The surface covered by this binder was mostly helical, with an exposed tryptophan among nonpolar side chains and charged residues around them. It belonged to a PA2169 family four-helix-bundle protein from Solimonas.

The target sequence: MTDLDTITAFNELIETSLDTERNFRAASEEAYHADLKQLLRDCASDSAHAAAELQAAVKSLGGRPEEIGTTGSTVRRGWMHLKALALGRDEVAILDECERFEHDAEMRYEHALGVEMPEPMHALVQRQYEDLRRHQQDLRGMRQRYTLH

The starting design, a 93-residue minibinder: SVPETVARILALMAEFTPLVIEKMRFEARVDAAVAAGAITAGDPAAQAERAEFKRRIYRYIRPIDALVGELLREERRERRAARGEPPTPDDEN

Predicted starting complex, target first:
């Protein structure tokens, strides 16, 4: 009973993590400053690792893990690129985009944390949620540097 | 539907692209004028024109952002249904 609910929740997070990885990589290519590029690449790597951990967990429960991100995310990235051109590749605008897709990921993690699942699985989700919250803090700190207020 | 929402996004992006090109050409003209010493980087007329571009640009950004959000929700609903899974509250809104 809870294994199906756990597999469902994890497949949602796998989709989110694969999309988030690609979104962070695309954003890193738009960024100009080396410190921002590196932060975004680190966030992308963490998202890729999160997806892999969730995929392994789904397999251990006898489920079929999600392997592909969404078509909608591909459209989102094309839009992010055109928007970046329109706004002049402003580092604050890039960070605004990152905050938007990180907020979507945060909501998905918060939903997953409310699903009944075995403690090791819940602990995995909780750790990844805390990593996401750290990414949000780092992005906010970077934004403050660029706003000069 | 997902295909309809994608088509709407692409149509608006195509309509927006000439404005993006116009803005990029404006910024190139300003950069050249600053490099030549004709104006300063903070030139008031250039700033006013930049503000007008920003207003025009955001008339496209806001609806396209909304459609992209709709696309992602629609696709999540479809993928969940294809897996035989129930919808979530996030899919409904």
């Amino acid at each position: 009973m809870t294994d199906l609910d756990t597999i469902t929740a994890f497949n949602e997070l796998i989709e989110t993590s694969l999309d988030t990885e690609r979104n962070f990589r695309a954003a890193s290519e738009e960024a100009y400053h080396a410190d921002l590029k590196q932060l975004l690449r680190d966030c992308a790597s963490d998202s890729a690792h999160a997806a892999a951990e969730l995929q392994a967990a789904v397999k251990s429960l006898g489920g079929r893990p999600e392997e592909i991100g969404t078509t909608g995310s591909t459209v989102r990235r094309g839009w992010m690129h055109l928007k970046a051109l329109a706004l002049g590749r402003d580092e604050v605008a890039i960070l605004d985009e990152c905050e938007r897709f990180e907020h979507d990921a945060e909501m998905r993690y918060e939903h997953a944390l409310g699903v009944e699942m075995p403690e090791p699985m819940h602990a995995l989700v909780q750790r990844q949620y805390e990593d996401l919250r750290r990414h949000q803090q780092d992005l906010r700190g970077m934004r403050q540097r660029y706003t000069l207020h | 539907s997902v295909p309809e929402t994608v088509a709407r996004i692409l149509a608006l992006m195509a309509e927006f692209t000439p404005l993006v090109i116009e803005k990029m050409r404006f910024e190139a003209r300003v950069d050249a004028a600053v490099a030549a010493g004709a104006i300063t980087a903070g030139d008031p007329a250039a700033q006013a024109e930049r503000a007008e571009f920003k207003r025009r640009i955001y008339r496209y950004i806001r609806p396209i952002d909304a459609l992209v959000g709709e696309l992602l929700r629609e696709e999540r609903r479809e993928r969940r249904a294809a897996r035989g899974e129930p919808p979530t509250p996030d899919d409904e809104n």

Two binder helices lay across the target's Val75, Trp79, Leu82 and Ala86, with the end of the second reaching toward its Glu12, Glu15 and Glu66. Nothing was measured in the lab: structures and outcomes alike came from computer prediction. Each variant was built on the best design so far, the current lead, and compared with it.

## Variant 1: R80G

R80G was predicted to be indistinguishable from the current lead and was set aside. Late in the binder's second helix, Arg80 had formed a salt bridge with the target's Glu12, whereas glycine made no lasting contact. That peripheral charge pair appeared dispensable.

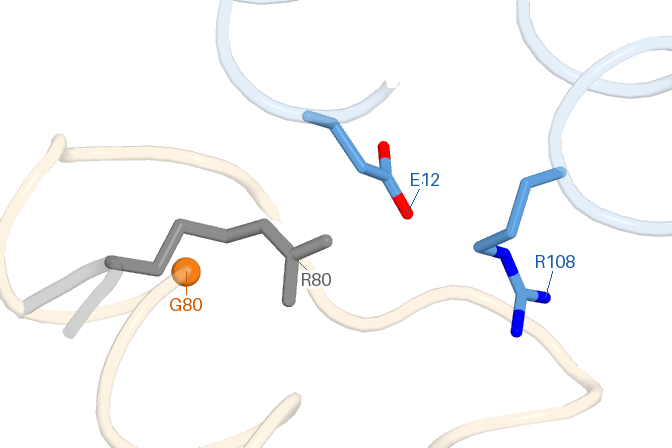
R80G near the target's Glu12 and Arg108, with the old side chain gray, the new one orange and target residues blue. Dashes in these pictures mark polar contacts in a single prediction; the text counts only contacts that most of the models share.

## Variant 2: I64A

In silico, the affinity of I64A was on par with the current lead, which stayed. Ile64, in the binder's second helix, had rested against the target's Trp79, and alanine still reached that ring. A small side chain seemed sufficient here.

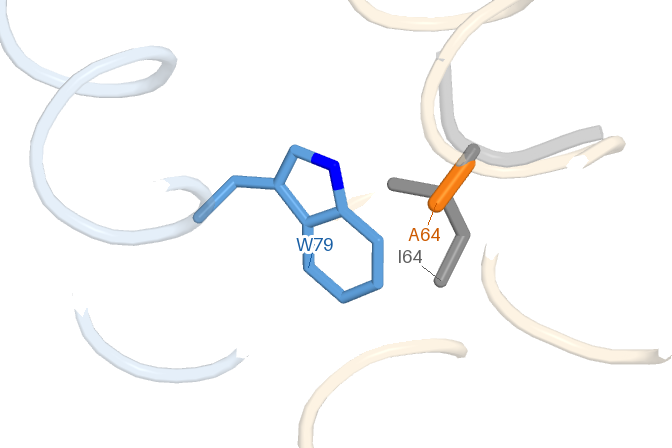
I64A beside the target's Trp79.

## Variant 3: K23Y

With K23Y, the binder was expected to hold the target about as strongly, so the lead was unchanged. Lys23, in the first helix, had hydrogen-bonded to the backbone of the target's Ala86. Tyrosine only grazed that residue, and the binder's Ile57 lost contact with it too, at little apparent cost.

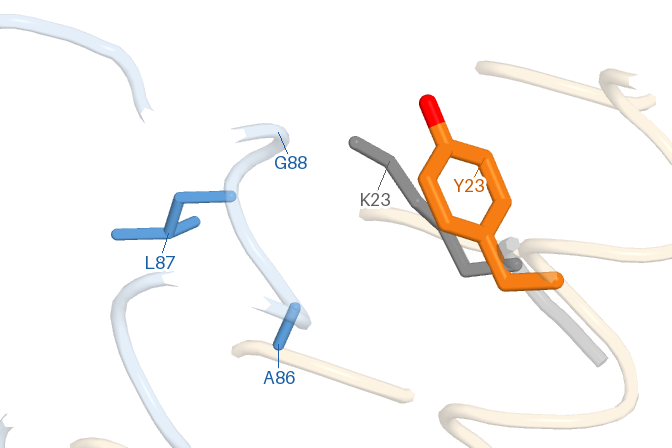
K23Y with the target's Ala86, Leu87 and Gly88.

## Variant 4: E75H

Predicted binding deteriorated after E75H, and the change was dropped. Glu75, in the binder's second helix, had lain against the target's Thr70 and Thr71 and hydrogen-bonded to the backbone of Thr71 and Gly72. Histidine kept only the Thr70 contact, and the first helix lost packing against the target's Val75 and Leu82. A carboxylate probably suited those backbone groups better than a ring did.

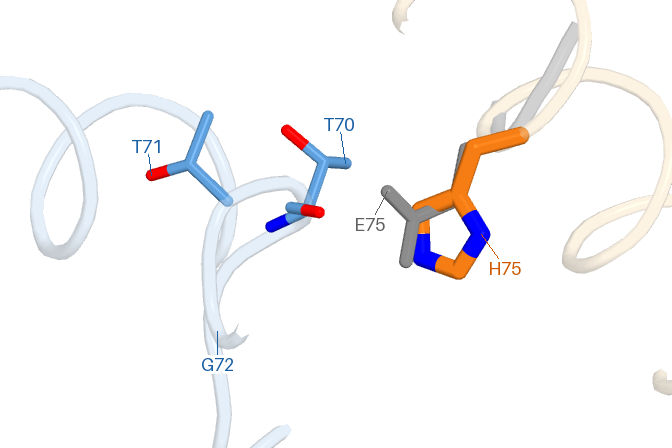
E75H with the target's Thr70, Thr71 and Gly72.

## Variant 5: I64W and T88N

I64W with T88N was flagged as probably looser than the current lead and was discarded. In the second helix, Trp64 added the target's Leu82 to the existing Trp79 contact, while Asn88, in the binder's tail, settled against the target's His111, which threonine had only brushed. However, the binder's Val20, Ile61 and Leu72 each lost packing. Crowding was plausible, but this variant could not separate the two changes.

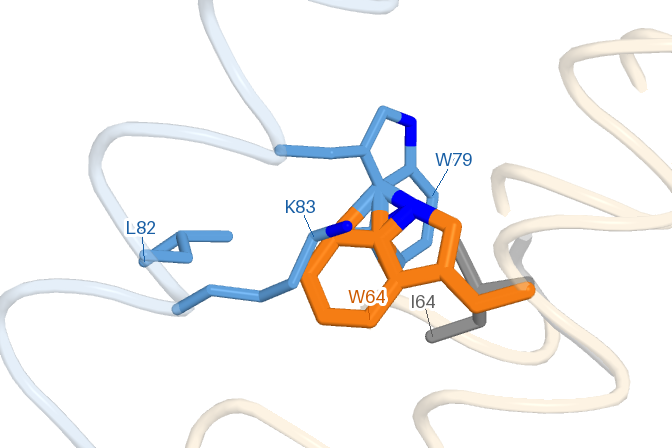
I64W with the target's Trp79, Leu82 and Lys83.

## Variant 6: F16W and D65N

Computed affinity declined with F16W and D65N, and neither was kept. In the first helix, Trp16 touched the target's Trp79, Leu82 and Ala86 as phenylalanine had, but the binder's Met13 lost Trp79 and Leu82. In the second, Asn65 still hydrogen-bonded to Trp79 but traded aspartate's salt bridge with the target's Lys83 for a neutral hydrogen bond. Either the extra bulk or the missing charge could have been responsible.

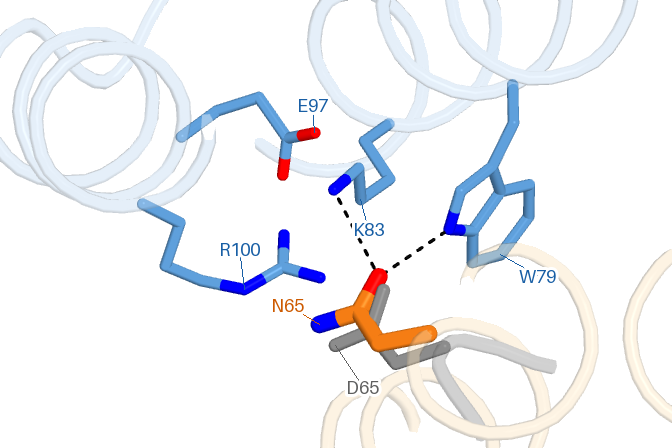
D65N with the target's Trp79, Lys83, Glu97 and Arg100.

## Variant 7: F16K and R80M

Given F16K and R80M, the binder was expected to bind far less strongly, and the pair was rejected. Lys16 scarcely reached the nonpolar patch that phenylalanine had covered, and Met80 gave up the salt bridge to the target's Glu12. Since glycine had been tolerated at position 80, suspicion fell on replacing a central aromatic ring with a charge, although F16K was not tried alone.

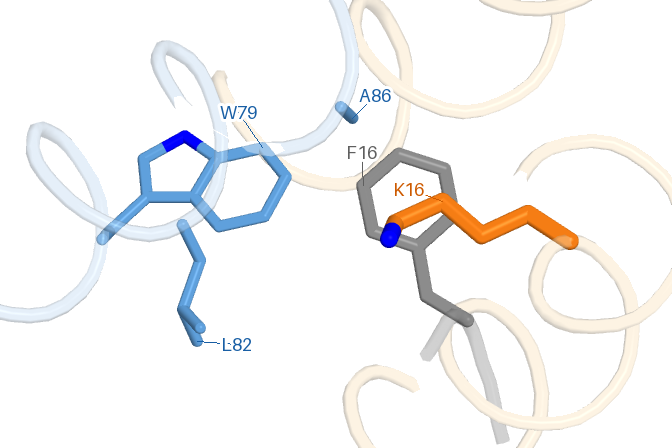
F16K with the target's Trp79, Leu82 and Ala86.

## Variant 8: I64W

Modelled binding weakened after I64W alone, so the lead stood. Tryptophan again touched the target's Trp79 and Leu82, but the binder's Met13 and Val68 both lost Trp79. With alanine tolerated and tryptophan unfavorable twice, the likely lesson was that a large ring here displaced its neighbors.

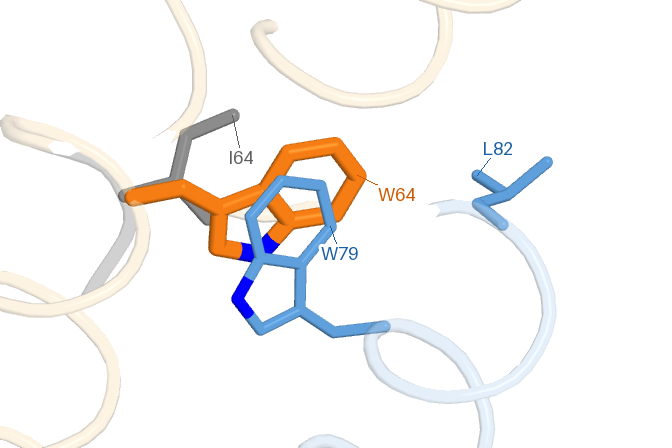
I64W with the target's Trp79 and Leu82.

## Variant 9: I61Y

I61Y came out as probably indistinguishable from the current lead and was not adopted. Ile61, in the binder's second helix, had contacted the target's Trp79, Lys83 and Leu87. Tyrosine kept Trp79 and Lys83 but lost Leu87, suggesting room for a ring without any advantage.

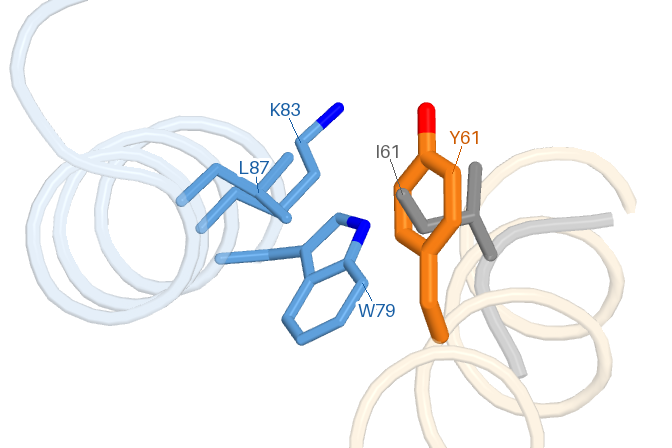
I61Y with the target's Trp79, Lys83 and Leu87.

## Variant 10: L72Y

In silico, affinity fell with L72Y, which was left behind. Leu72, in the binder's second helix, had sat against the target's Gly72 and Arg76. Tyrosine left both for the target's Asp19, apparently a poor exchange, as it offered that carboxylate no opposite charge.

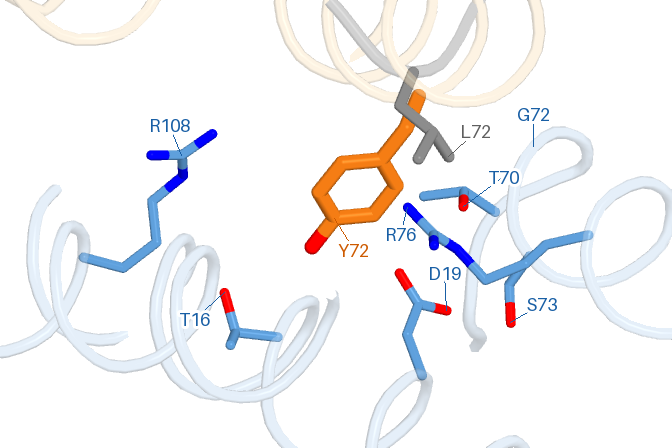
L72Y with target residues including Asp19, Gly72 and Arg76.

## Variant 11: L72K

With L72K, the binder was predicted to bind more strongly, and this became the current lead. Lysine formed a salt bridge with the target's Asp19 while retaining leucine's contact with Arg76, despite their like charges. A long, flexible chain with a positive tip seemed to serve both neighbors. Elsewhere, the binder's Asp31 and Lys54 paired with the target's Arg89 and Asp90, respectively, and its Lys23 gained a hydrogen bond to the backbone of Gly88.

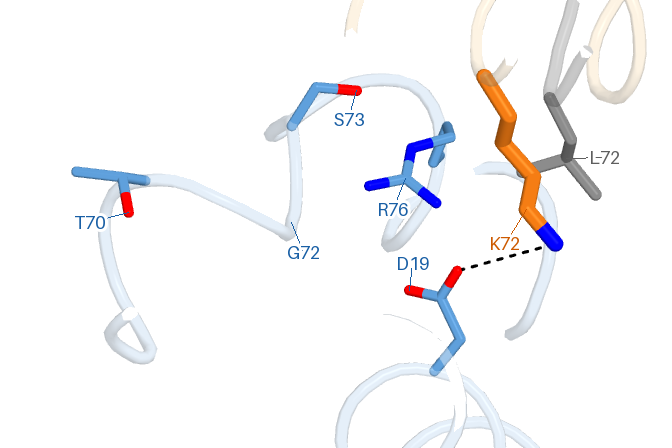
L72K with target residues including Asp19, Gly72 and Arg76.

## Variant 12: A51R

Predicted binding remained comparable after A51R, and the Lys72 lead stayed. Neither alanine nor arginine at this second-helix position made steady contact with the target, which probably explained the indifference.

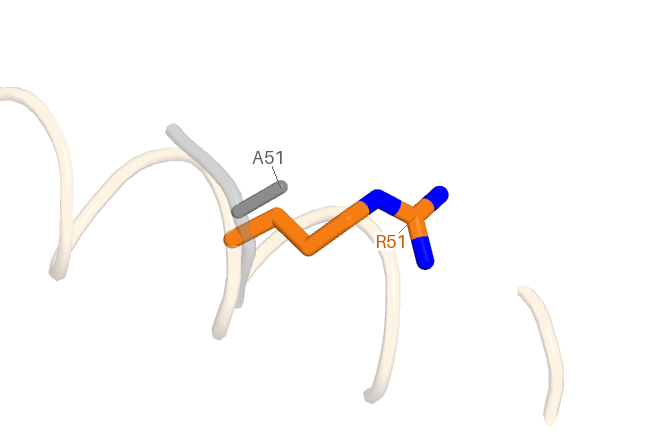
A51R, with no target residue near enough to be drawn.

## Variant 13: M24R

M24R was flagged as probably tighter than the current lead and replaced it. Met24, in the binder's first helix, had simply leaned on the target's Leu85. Arginine preserved that contact, hydrogen-bonded to the Leu85 backbone and formed a salt bridge with the target's Glu30. The binder's Glu27 also paired with the target's Arg89. As at position 72, the gain seemed to come from adding a charge partner while keeping some existing packing.

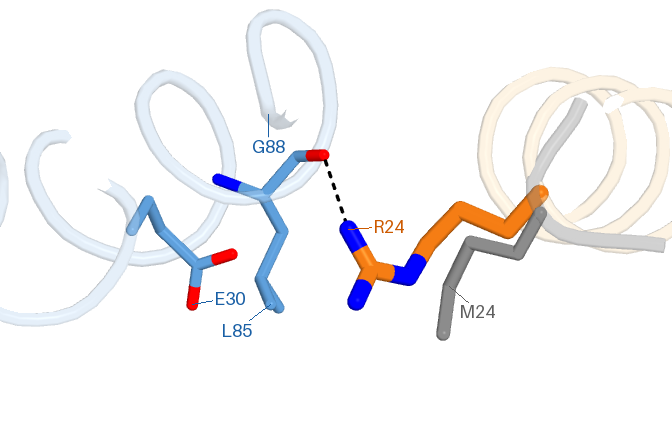
M24R with the target's Glu30, Leu85 and Gly88.

## Variant 14: E27L

The computed affinity of E27L matched the current lead, and the change was not retained. Leucine at this first-helix position still lay against the target's Arg89 but could not make glutamate's salt bridge. That bridge appeared to matter little, perhaps because the binder's Asp31 also paired with Arg89.

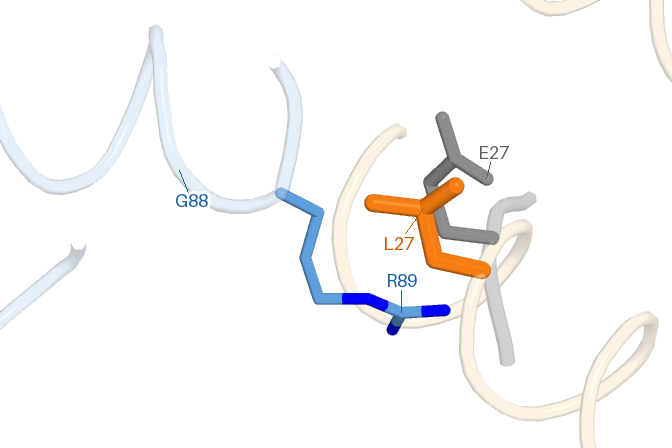
E27L with the target's Gly88 and Arg89.

## Variant 15: K72T

With K72T, the binder was expected to bind much less strongly, so lysine stayed. Short threonine lost the salt bridge to the target's Asp19 and hardly reached Arg76. The whole binder shifted, and its Arg24 lost the target's Glu30. Together with leucine and tyrosine, this suggested that position 72 benefited from both reach and positive charge.

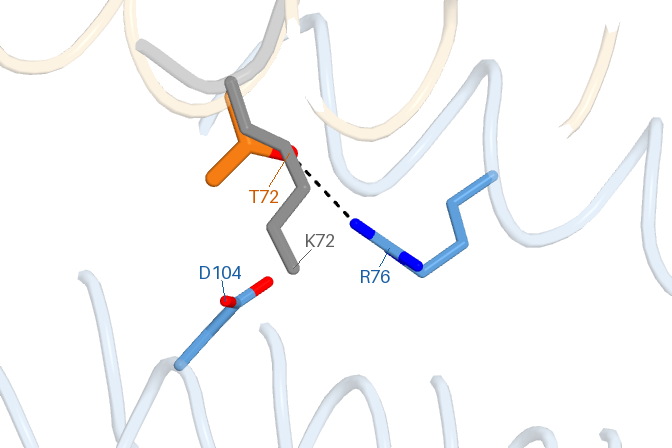
K72T with the target's Arg76 and Asp104, the old binder overlaid on the new pose.

## Variant 16: K54R and E85L

Modelled binding improved after K54R and E85L, and both were carried into a new lead. In the second helix, Arg54 kept lysine's salt bridge with the target's Asp90 and added packing against Val92 and Ala93, while the binder's Arg50 also came to touch Asp90. Leucine at the binder's tail position 85 only skimmed the target's Leu4 and Thr8. The contacts pointed toward arginine, but neither change was tested separately.

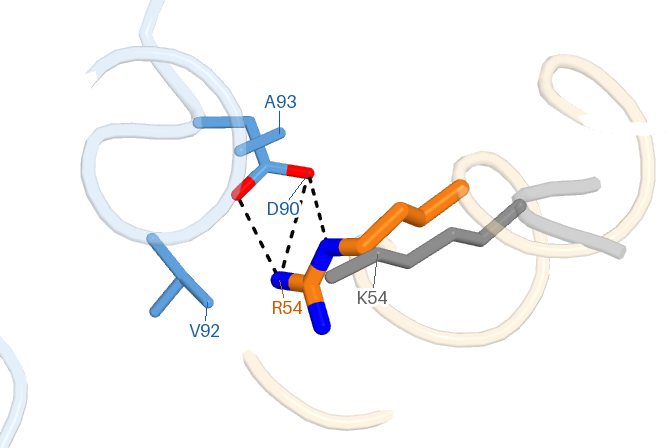
K54R with the target's Asp90, Val92 and Ala93.

## Variant 17: K23I

K23I was predicted to be far looser than the current lead and was rejected. Isoleucine could not reproduce lysine's hydrogen bonds to the backbone of the target's Ala86 and Gly88, and the binder's Arg50 and Arg54 lost their new packing. Tyrosine had been tolerated here, but before the Gly88 bond and that packing existed. Lysine may have grown more important as this edge developed, or branched isoleucine may simply have fitted worse.

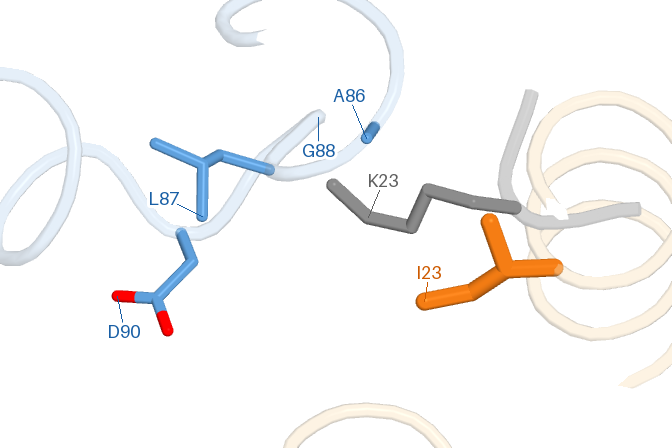
K23I with the target's Ala86, Leu87, Gly88 and Asp90.

## Variant 18: M13F and E27Y

In silico, affinity declined with M13F and E27Y, leaving the lead in place. In the first helix, Phe13 added the target's Val75 to methionine's Trp79 and Leu82 contacts, and Tyr27 lay against the target's Arg89 as glutamate had. Yet the binder's Arg50 and Arg54 again lost packing. The added bulk may have disturbed that edge, though neither change could be singled out.

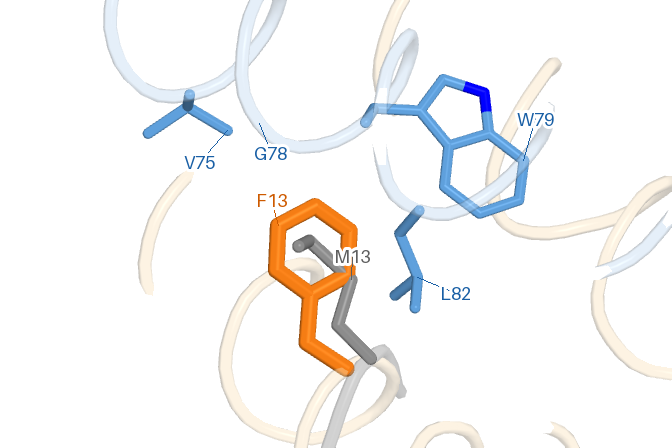
M13F with the target's Val75, Gly78, Trp79 and Leu82.

## What the predictions favored

The best design overall was variant 16, carrying M24R, K54R, L72K and E85L. It was predicted to bind far better than the start, with a confidently modelled interface.

The final sequence: SVPETVARILALMAEFTPLVIEKRRFEARVDAAVAAGAITAGDPAAQAERAEFRRRIYRYIRPIDALVGELKREERRERRAARGLPPTPDDEN

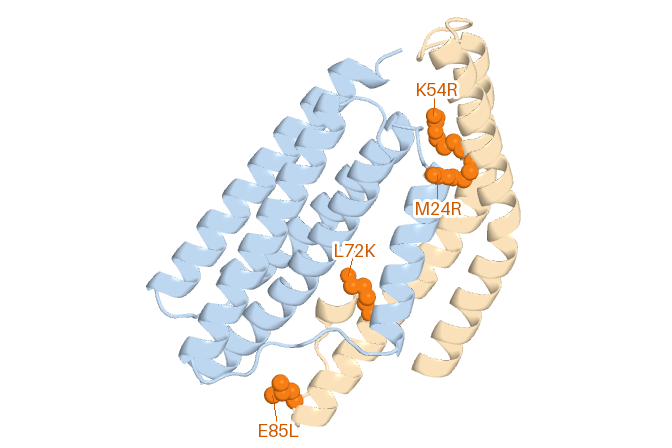
The final complex, with the target pale blue, the binder pale orange and side chains differing from the start as orange spheres.

At the center, the predictions favored nonpolar cover for the target's Trp79, Leu82 and Ala86, supplied by the binder's Met13, Phe16, Val20, Ile61 and Val68, with Asp65 pairing with the target's Lys83. Position 64 tolerated isoleucine or alanine but not tryptophan. Extra bulk in this core never helped, and the variant placing lysine at 16 fared far worse.

Around that core, they favored long, positive binder side chains: Lys72 for the target's Asp19, Arg24 for Glu30 and Leu85, Lys23 for the backbone at Ala86 and Gly88, and, less certainly, Arg54 for Asp90. The salt bridges from binder positions 27 and 80 appeared optional. The choices to avoid were tyrosine or threonine at 72, isoleucine at 23, histidine in place of Glu75, and large rings that gained a contact at their neighbors' expense.